Client: Which surface of the target does the binder cover? The target is a nuclear transport factor 2 family protein from Microbacterium, possibly just one domain of it.

The target sequence is: MRVVVESLLAEQAALLRRGEVRALAARYSADAQIVHSGGVAAGRDEIEAVFAAQFAEGVVLESLNEVGRGDDCVNYRAVLTVGGARIAVAGTFVLRDGEIWRHTTIVTTDS

The starting design, a 64-residue minibinder, is: SLEKKRALIESLDENIEKTRQKIERYKEEAKDSEDKAEYEKAISAYEDLIEINEEFKETVEAEL

Folding the sequences together gives this model.
Amino acid sequence: MRVVVESLLAEQAALLRRGEVRALAARYSADAQIVHSGGVAAGRDEIEAVFAAQFAEGVVLESLNEVGRGDDCVNYRAVLTVGGARIAVAGTFVLRDGEIWRHTTIVTTDS
Amino acid sequence: SLEKKRALIESLDENIEKTRQKIERYKEEAKDSEDKAEYEKAISAYEDLIEINEEFKETVEAEL
Repeated sequence: MRVVVESLLAEQAALLRRGEVRALAARYSADAQIVHSGGVAAGRDEIEAVFAAQFAEGVVLESLNEVGRGDDCVNYRAVLTVGGARIAVAGTFVLRDGEIWRHTTIVTTDS
Repeated sequence: SLEKKRALIESLDENIEKTRQKIERYKEEAKDSEDKAEYEKAISAYEDLIEINEEFKETVEAEL
């Protein structure tokens, strides 16, 4: 299914909340990367593993808000909870040919 | 690990460079476009993307 900037975040949030780790990974291109504080997840298998680990750890998505978009990118802020701790993140999605090609996320100090 | 930190920096550098190239292309395309405002919005979003990646890179580099 084609990923588009208009519905990217709503669809991502829905899949995250349902724990649909295979469906999440399928949104990424074969050469996609998630760049995060734990390292780089490259390709769909490693990306699926990132989401599977998040689900297994009980990560809960509290909020996911767009802060800007281009024709092939979306910038967002999110709040997660992990074991009762709230974690604020900022991130970006870059699309290529209807798939997520690059995804960067960084833990922030929520202000 | 140092290997993970270097891989992070490499990926962040690639993202930044490709995004800078896209910004320059959009600035050139915007010169004669009927949609200058849409180009400016896209450029602003790409600049924010670069800022996020640069912040992350600086954090990782400080830990080397």

Consultant: Two binder helices lie across a face made of strands and their connecting loops. It includes the target's hydrophobic Val35 and Ile106, polar Asn75, Thr92 and Thr104, and an acidic loop carrying Asp71 and Asp72. Every structure and outcome here is computed, with binding judged from modelled interfaces and never measured.

Client: The first round is K22Y, in helix 1. How does it compare with the start?

Consultant: It ranks worse. The binder's Lys22 forms a salt bridge with target Asp72, while the tyrosine variant has no reliable placement. Losing the positive charge beside an acidic loop is a likely cause. The start remains the working design, the one each edit must beat.

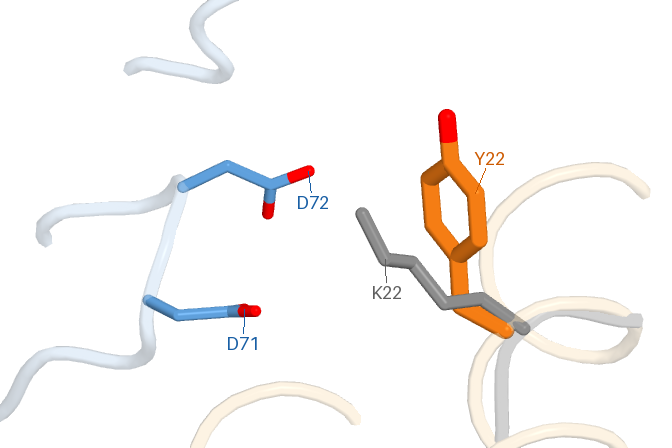
K22Y is overlaid on the earlier pose near target Asp71 and Asp72, with the old side chain gray, the new one orange and target residues blue. Here and below, any dashes link polar atoms that lie close in one sampled model; the description keeps to bonds found in a majority of the models.

Client: What about A45F, in helix 2?

Consultant: That is predicted to destabilize the complex. The binder's Ala45 rests against target Arg69, and its backbone hydrogen-bonds to target Asn75. With phenylalanine the binding position becomes uncertain. The helix probably sits too close here to admit a ring.

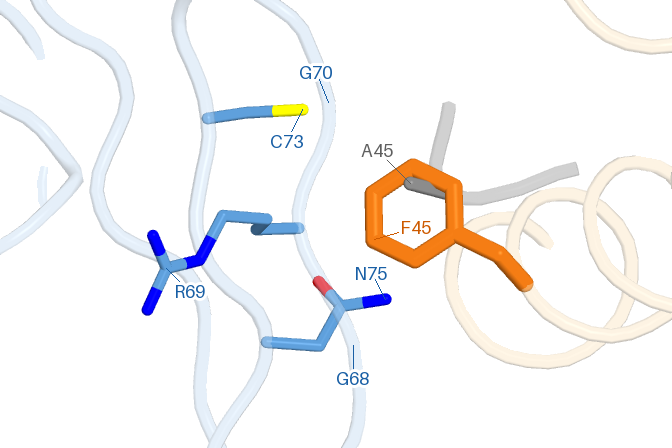
A45F is shown with target Arg69, Cys73 and Asn75.

Client: And F56H, further along that helix?

Consultant: The modelled interaction gets weaker. The binder's Phe56 nestles among target Val35, His36, Ser37, Thr104 and Ile106. Histidine keeps a ring but is smaller and more polar, which may suit this partly hydrophobic patch poorly. No dependable pose emerges.

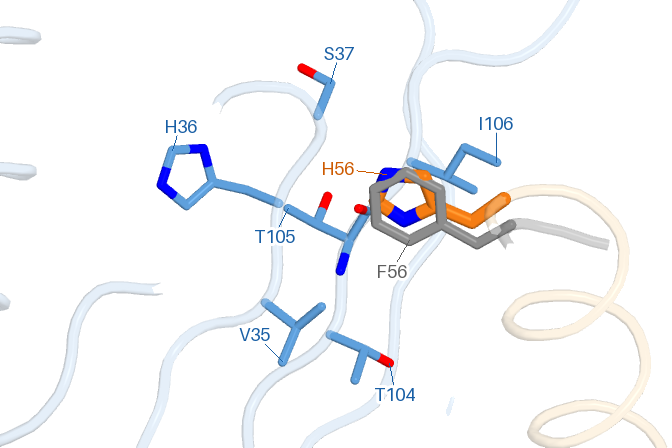
F56H is shown with target Val35, His36, Thr104 and Ile106.

Client: How does the pair A7W+F56N fare?

Consultant: It comes out behind in the prediction. The binder's Ala7, in helix 1, only grazes target Val40, and tryptophan adds considerable bulk there. Asparagine replaces the well-packed Phe56 ring with a small polar group. The variant cannot be placed with confidence, and either edit could be responsible.

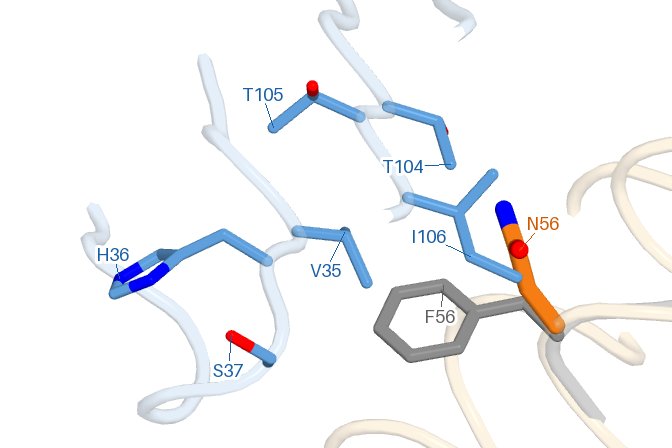
F56N is overlaid on the earlier pose near target Val35, Thr104 and Ile106.

Client: What happens with E14D+D48E, one edit in each helix?

Consultant: The pair ranks far better and becomes the working design. At binder position 14, the shorter aspartate gives up a salt bridge with target Arg102 and has no consistent partner. At position 48, aspartate only brushes target Asn75, while the longer glutamate also reaches lightly to Val67 and Gly68. These contacts hardly explain so large a gain, and neither edit can be credited alone.

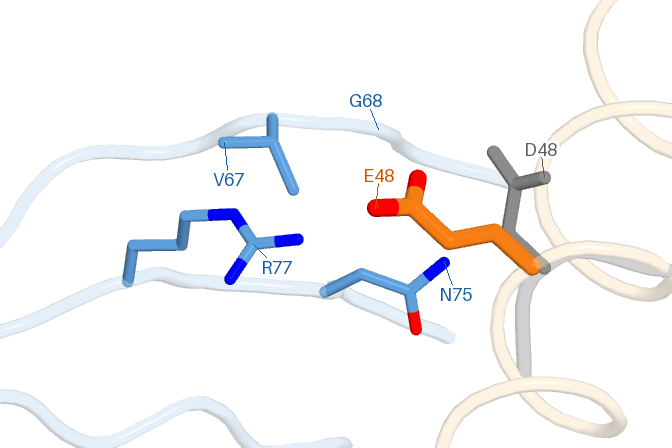
D48E is shown with target Val67, Gly68, Asn75 and Arg77.

Client: With those two carried forward, what does F56Y do?

Consultant: It is expected to hurt badly. The binder adopts another pose, with Tyr56 against target Glu62, Ser63, Val79 and Arg86, away from the Val35 and Ile106 patch. Tyrosine adds only a hydroxyl, so the original site may lack room or a hydrogen-bond partner for it.

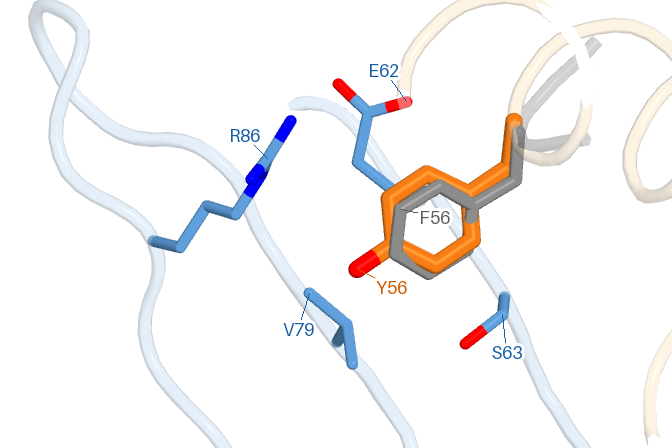
F56Y is shown near target Glu62, Ser63, Val79 and Arg86, with the old binder overlaid on the new pose.

Client: How about A42G, in helix 2?

Consultant: This one ranks worse. The binder's Ala42 lightly meets target Arg69 and Gly70, and glycine keeps only the Gly70 contact. Elsewhere, binder Tyr26 loses its packing against target Asp71, and binder Tyr46 loses hydrogen bonds to Asp71 and the Asp72 backbone. Glycine may loosen the helix and with it the hold on the acidic loop.

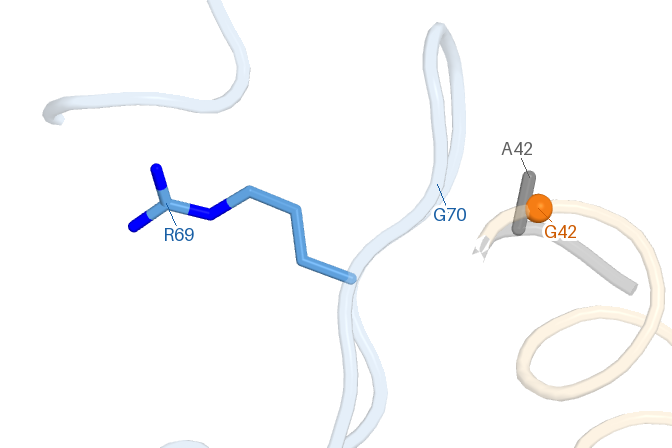
A42G is shown with target Arg69 and Gly70.

Client: What does the prediction say of F56L?

Consultant: It comes out about level, so the working design keeps phenylalanine. The binder's Leu56 still lies against target Val35, His36 and Ile106, trading Thr104 for Ser37. Binder Asn15 and Tyr46 lose hydrogen bonds to target Thr104 and Asp71, respectively, and binder Ile52 leaves target Gly91, at no clear net cost. Hydrophobic bulk seems to matter more here than aromaticity.

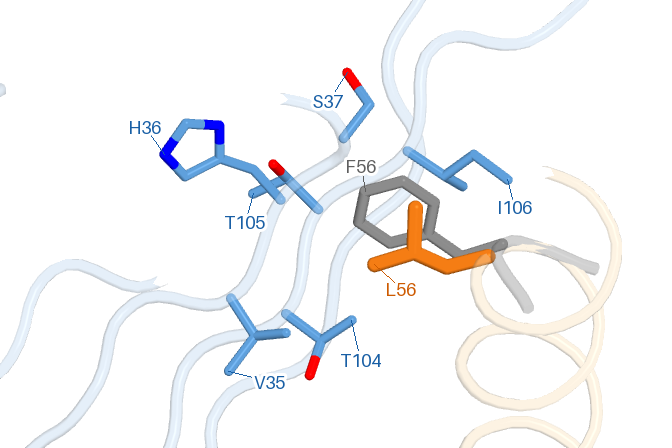
F56L is shown with target Val35, His36, Ser37 and Ile106.

Client: And F56R?

Consultant: Arginine is predicted to destabilize the complex. The pose changes, leaving binder Arg56 against target Arg86, with two positive charges close together. The hydrophobic patch that holds phenylalanine presumably offers a charged group little compensation for leaving water.

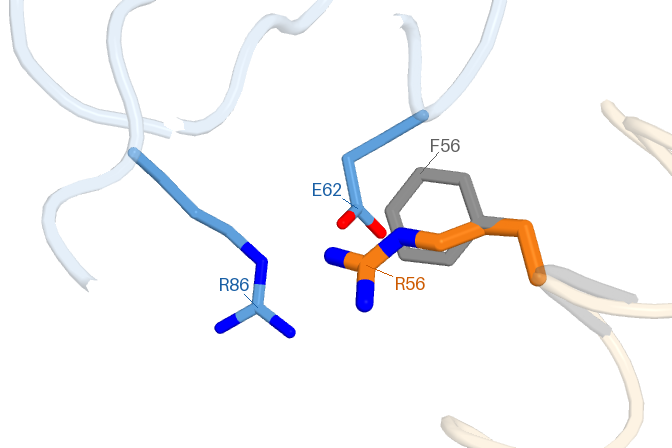
F56R is shown near target Glu62 and Arg86, with the old binder overlaid on the new pose.

Client: Where does A45H land?

Consultant: Far behind the working design in the prediction. Alanine's close approach to target Arg69 and Asn75 gives way to an uncertain placement. Both a polar and a nonpolar ring do poorly at binder position 45, which points to size as the problem.

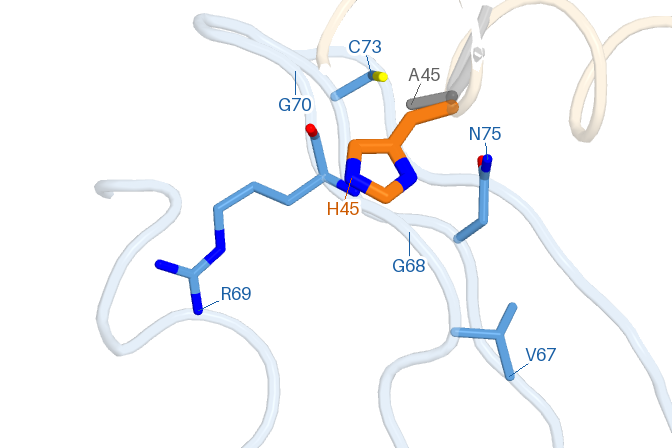
A45H is overlaid on the earlier pose near target Arg69, Cys73 and Asn75.

Client: What comes of N15Y+I52L?

Consultant: The modelled interaction gets much weaker. In helix 1, binder Asn15 leans on target Arg102 and hydrogen-bonds to Thr104. In helix 2, binder Ile52 covers target Gly91 and Thr92. Tyrosine could crowd the first site, or leucine's different branching could spoil the second. With no trustworthy pose and both edits made together, the cause stays open.

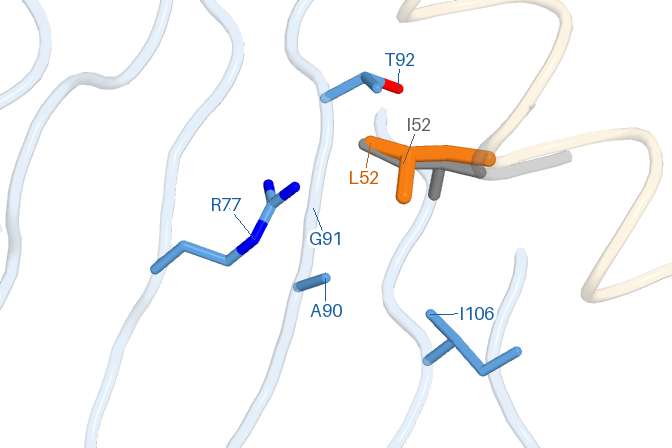
I52L is shown with target Gly91, Thr92 and Ile106.

Client: How does Y26W, in helix 1, turn out?

Consultant: It ranks far worse. The binder's Tyr26 both rests on target Asp71 and hydrogen-bonds to it, whereas the tryptophan variant finds no convincing position. Its larger ring system lacks the hydroxyl and may be unable to aim a hydrogen-bond donor at the carboxylate.

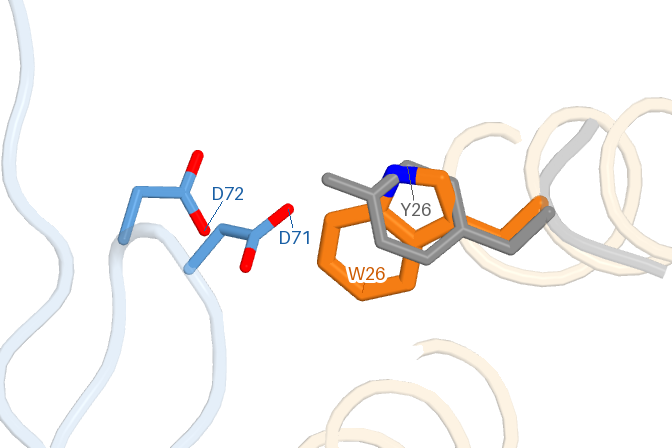
Y26W is shown with target Asp71 and Asp72.

Client: What is the effect of E48A?

Consultant: It is expected to hurt a great deal. The binder's Glu48 makes only glancing contacts with target Val67, Gly68 and Asn75, yet with alanine the pose is no longer reliable. The side chain appears to matter more than those contacts suggest, though whether through length or charge is unclear.

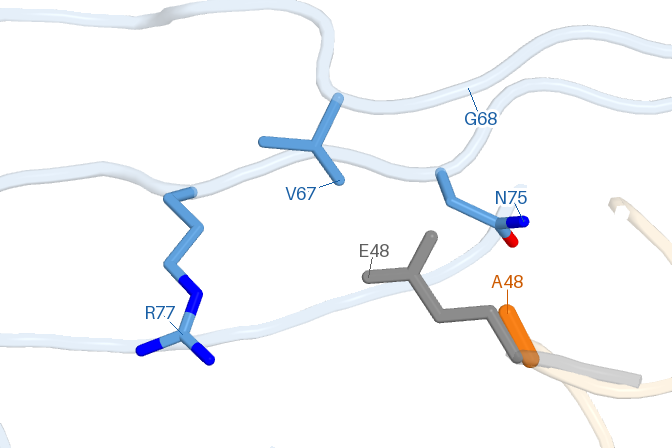
E48A is shown with target Val67, Gly68, Asn75 and Arg77.

Client: And K4T+Y46N?

Consultant: Together they are predicted to destabilize the complex severely. Binder Lys4, early in helix 1, hydrogen-bonds to the backbone of target Gly38 and lies against Gly39. Binder Tyr46, in helix 2, hydrogen-bonds to target Asp71 and Asp72 and rests on Cys73. Both replacements are shorter and may fall short of these partners, but the variant's placement is uncertain and their effects cannot be separated.

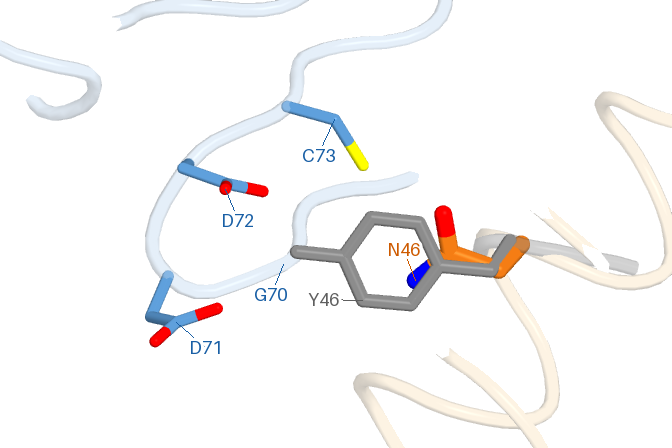
Y46N is overlaid on the earlier pose near target Asp71, Asp72 and Cys73.

Client: What does Y26K give?

Consultant: The modelled interaction gets much stronger, and this becomes the working design. The binder's Lys26 forms a salt bridge with target Asp71 in place of tyrosine's hydrogen bond and packing. Binder Tyr46 loses its bond to the backbone of target Asp72, but charge pairing apparently outweighs that. Given the tryptophan result, this spot seems to reward a flexible positive side chain over ring area.

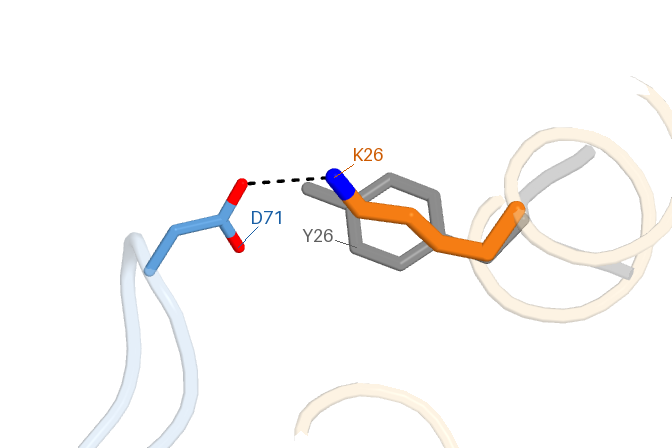
Y26K is shown with target Asp71.

Client: With Lys26 in place, how does L12N do?

Consultant: It falls far behind in the prediction. The binder's Leu12, in helix 1, makes a hydrophobic contact with target Val35. Asparagine instead hydrogen-bonds to target Asn65, in a different pose. The leucine probably helps fix the helix over Val35, which a polar group of similar size does poorly.

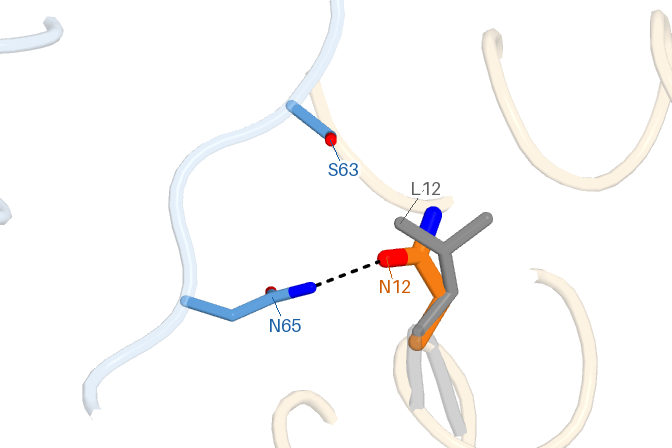
L12N is shown near target Ser63 and Asn65, with the old binder overlaid on the new pose.

Client: What about L8I, one helical turn earlier?

Consultant: It is predicted to stabilize the complex and is carried forward. The binder's Leu8 lies on target Gly39 and Val40, while isoleucine keeps Gly39 and exchanges Val40 for Val35. Binder Asn53 gains a hydrogen bond to target Thr92, as binder Asn15 loses one to target Thr104. Isoleucine's branching may fit the hydrophobic patch better, although those shifts could also contribute.

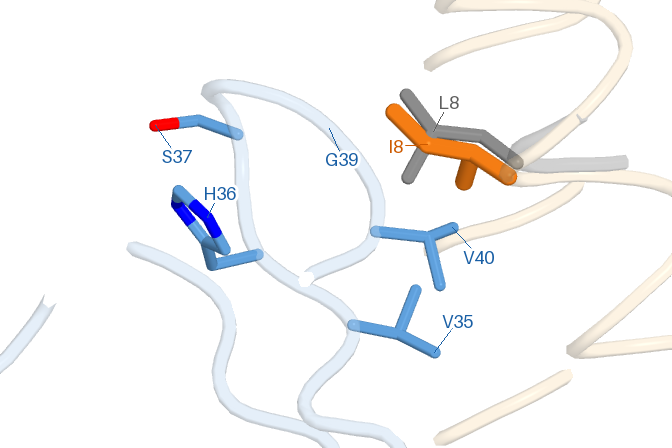
L8I is shown with target Val35, Gly39 and Val40.

Client: Which design is best overall?

Consultant: The one carrying L8I+E14D+Y26K+D48E. It ranks far better than the start, and its interface is predicted with confidence.

Its sequence is: SLEKKRAIIESLDDNIEKTRQKIERKKEEAKDSEDKAEYEKAISAYEELIEINEEFKETVEAEL

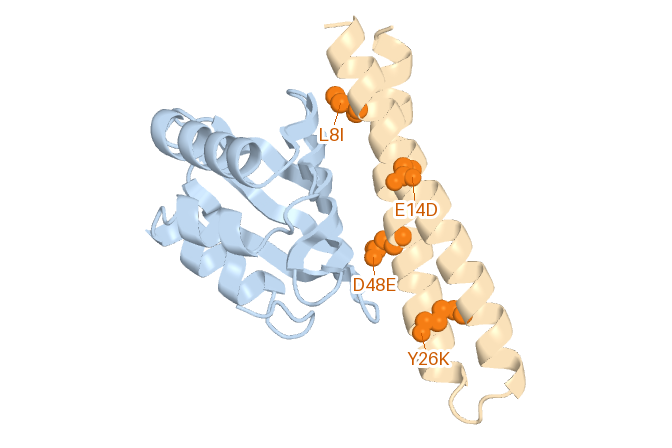
The final complex is shown with the target pale blue, the binder pale orange and side chains that differ from the start as orange spheres.

Client: So what does this target want from a binder?

Consultant: The predictions favor hydrophobic side chains around target Val35, supplied by binder Ile8, Leu12 and Phe56. Leucine serves about equally at 56, but histidine, tyrosine and arginine do worse there, as does asparagine at 12.

At the acidic loop they favor positive charges, with binder Lys22 pairing with target Asp72 and Lys26 with Asp71. Tyrosine at 22 and tryptophan at 26 are best avoided. Binder Tyr46 also holds this loop, though it is never edited alone.

Along helix 2 they favor alanine over glycine at 42 and over rings at 45. Glutamate is preferred to alanine at 48, and in the final model it hydrogen-bonds to target Asn75. Binder Leu49 and Ile52 cover target Thr92, and binder Asn53 hydrogen-bonds to Thr92 and Thr104, though these roles rest on modelled contacts without single edits to test them.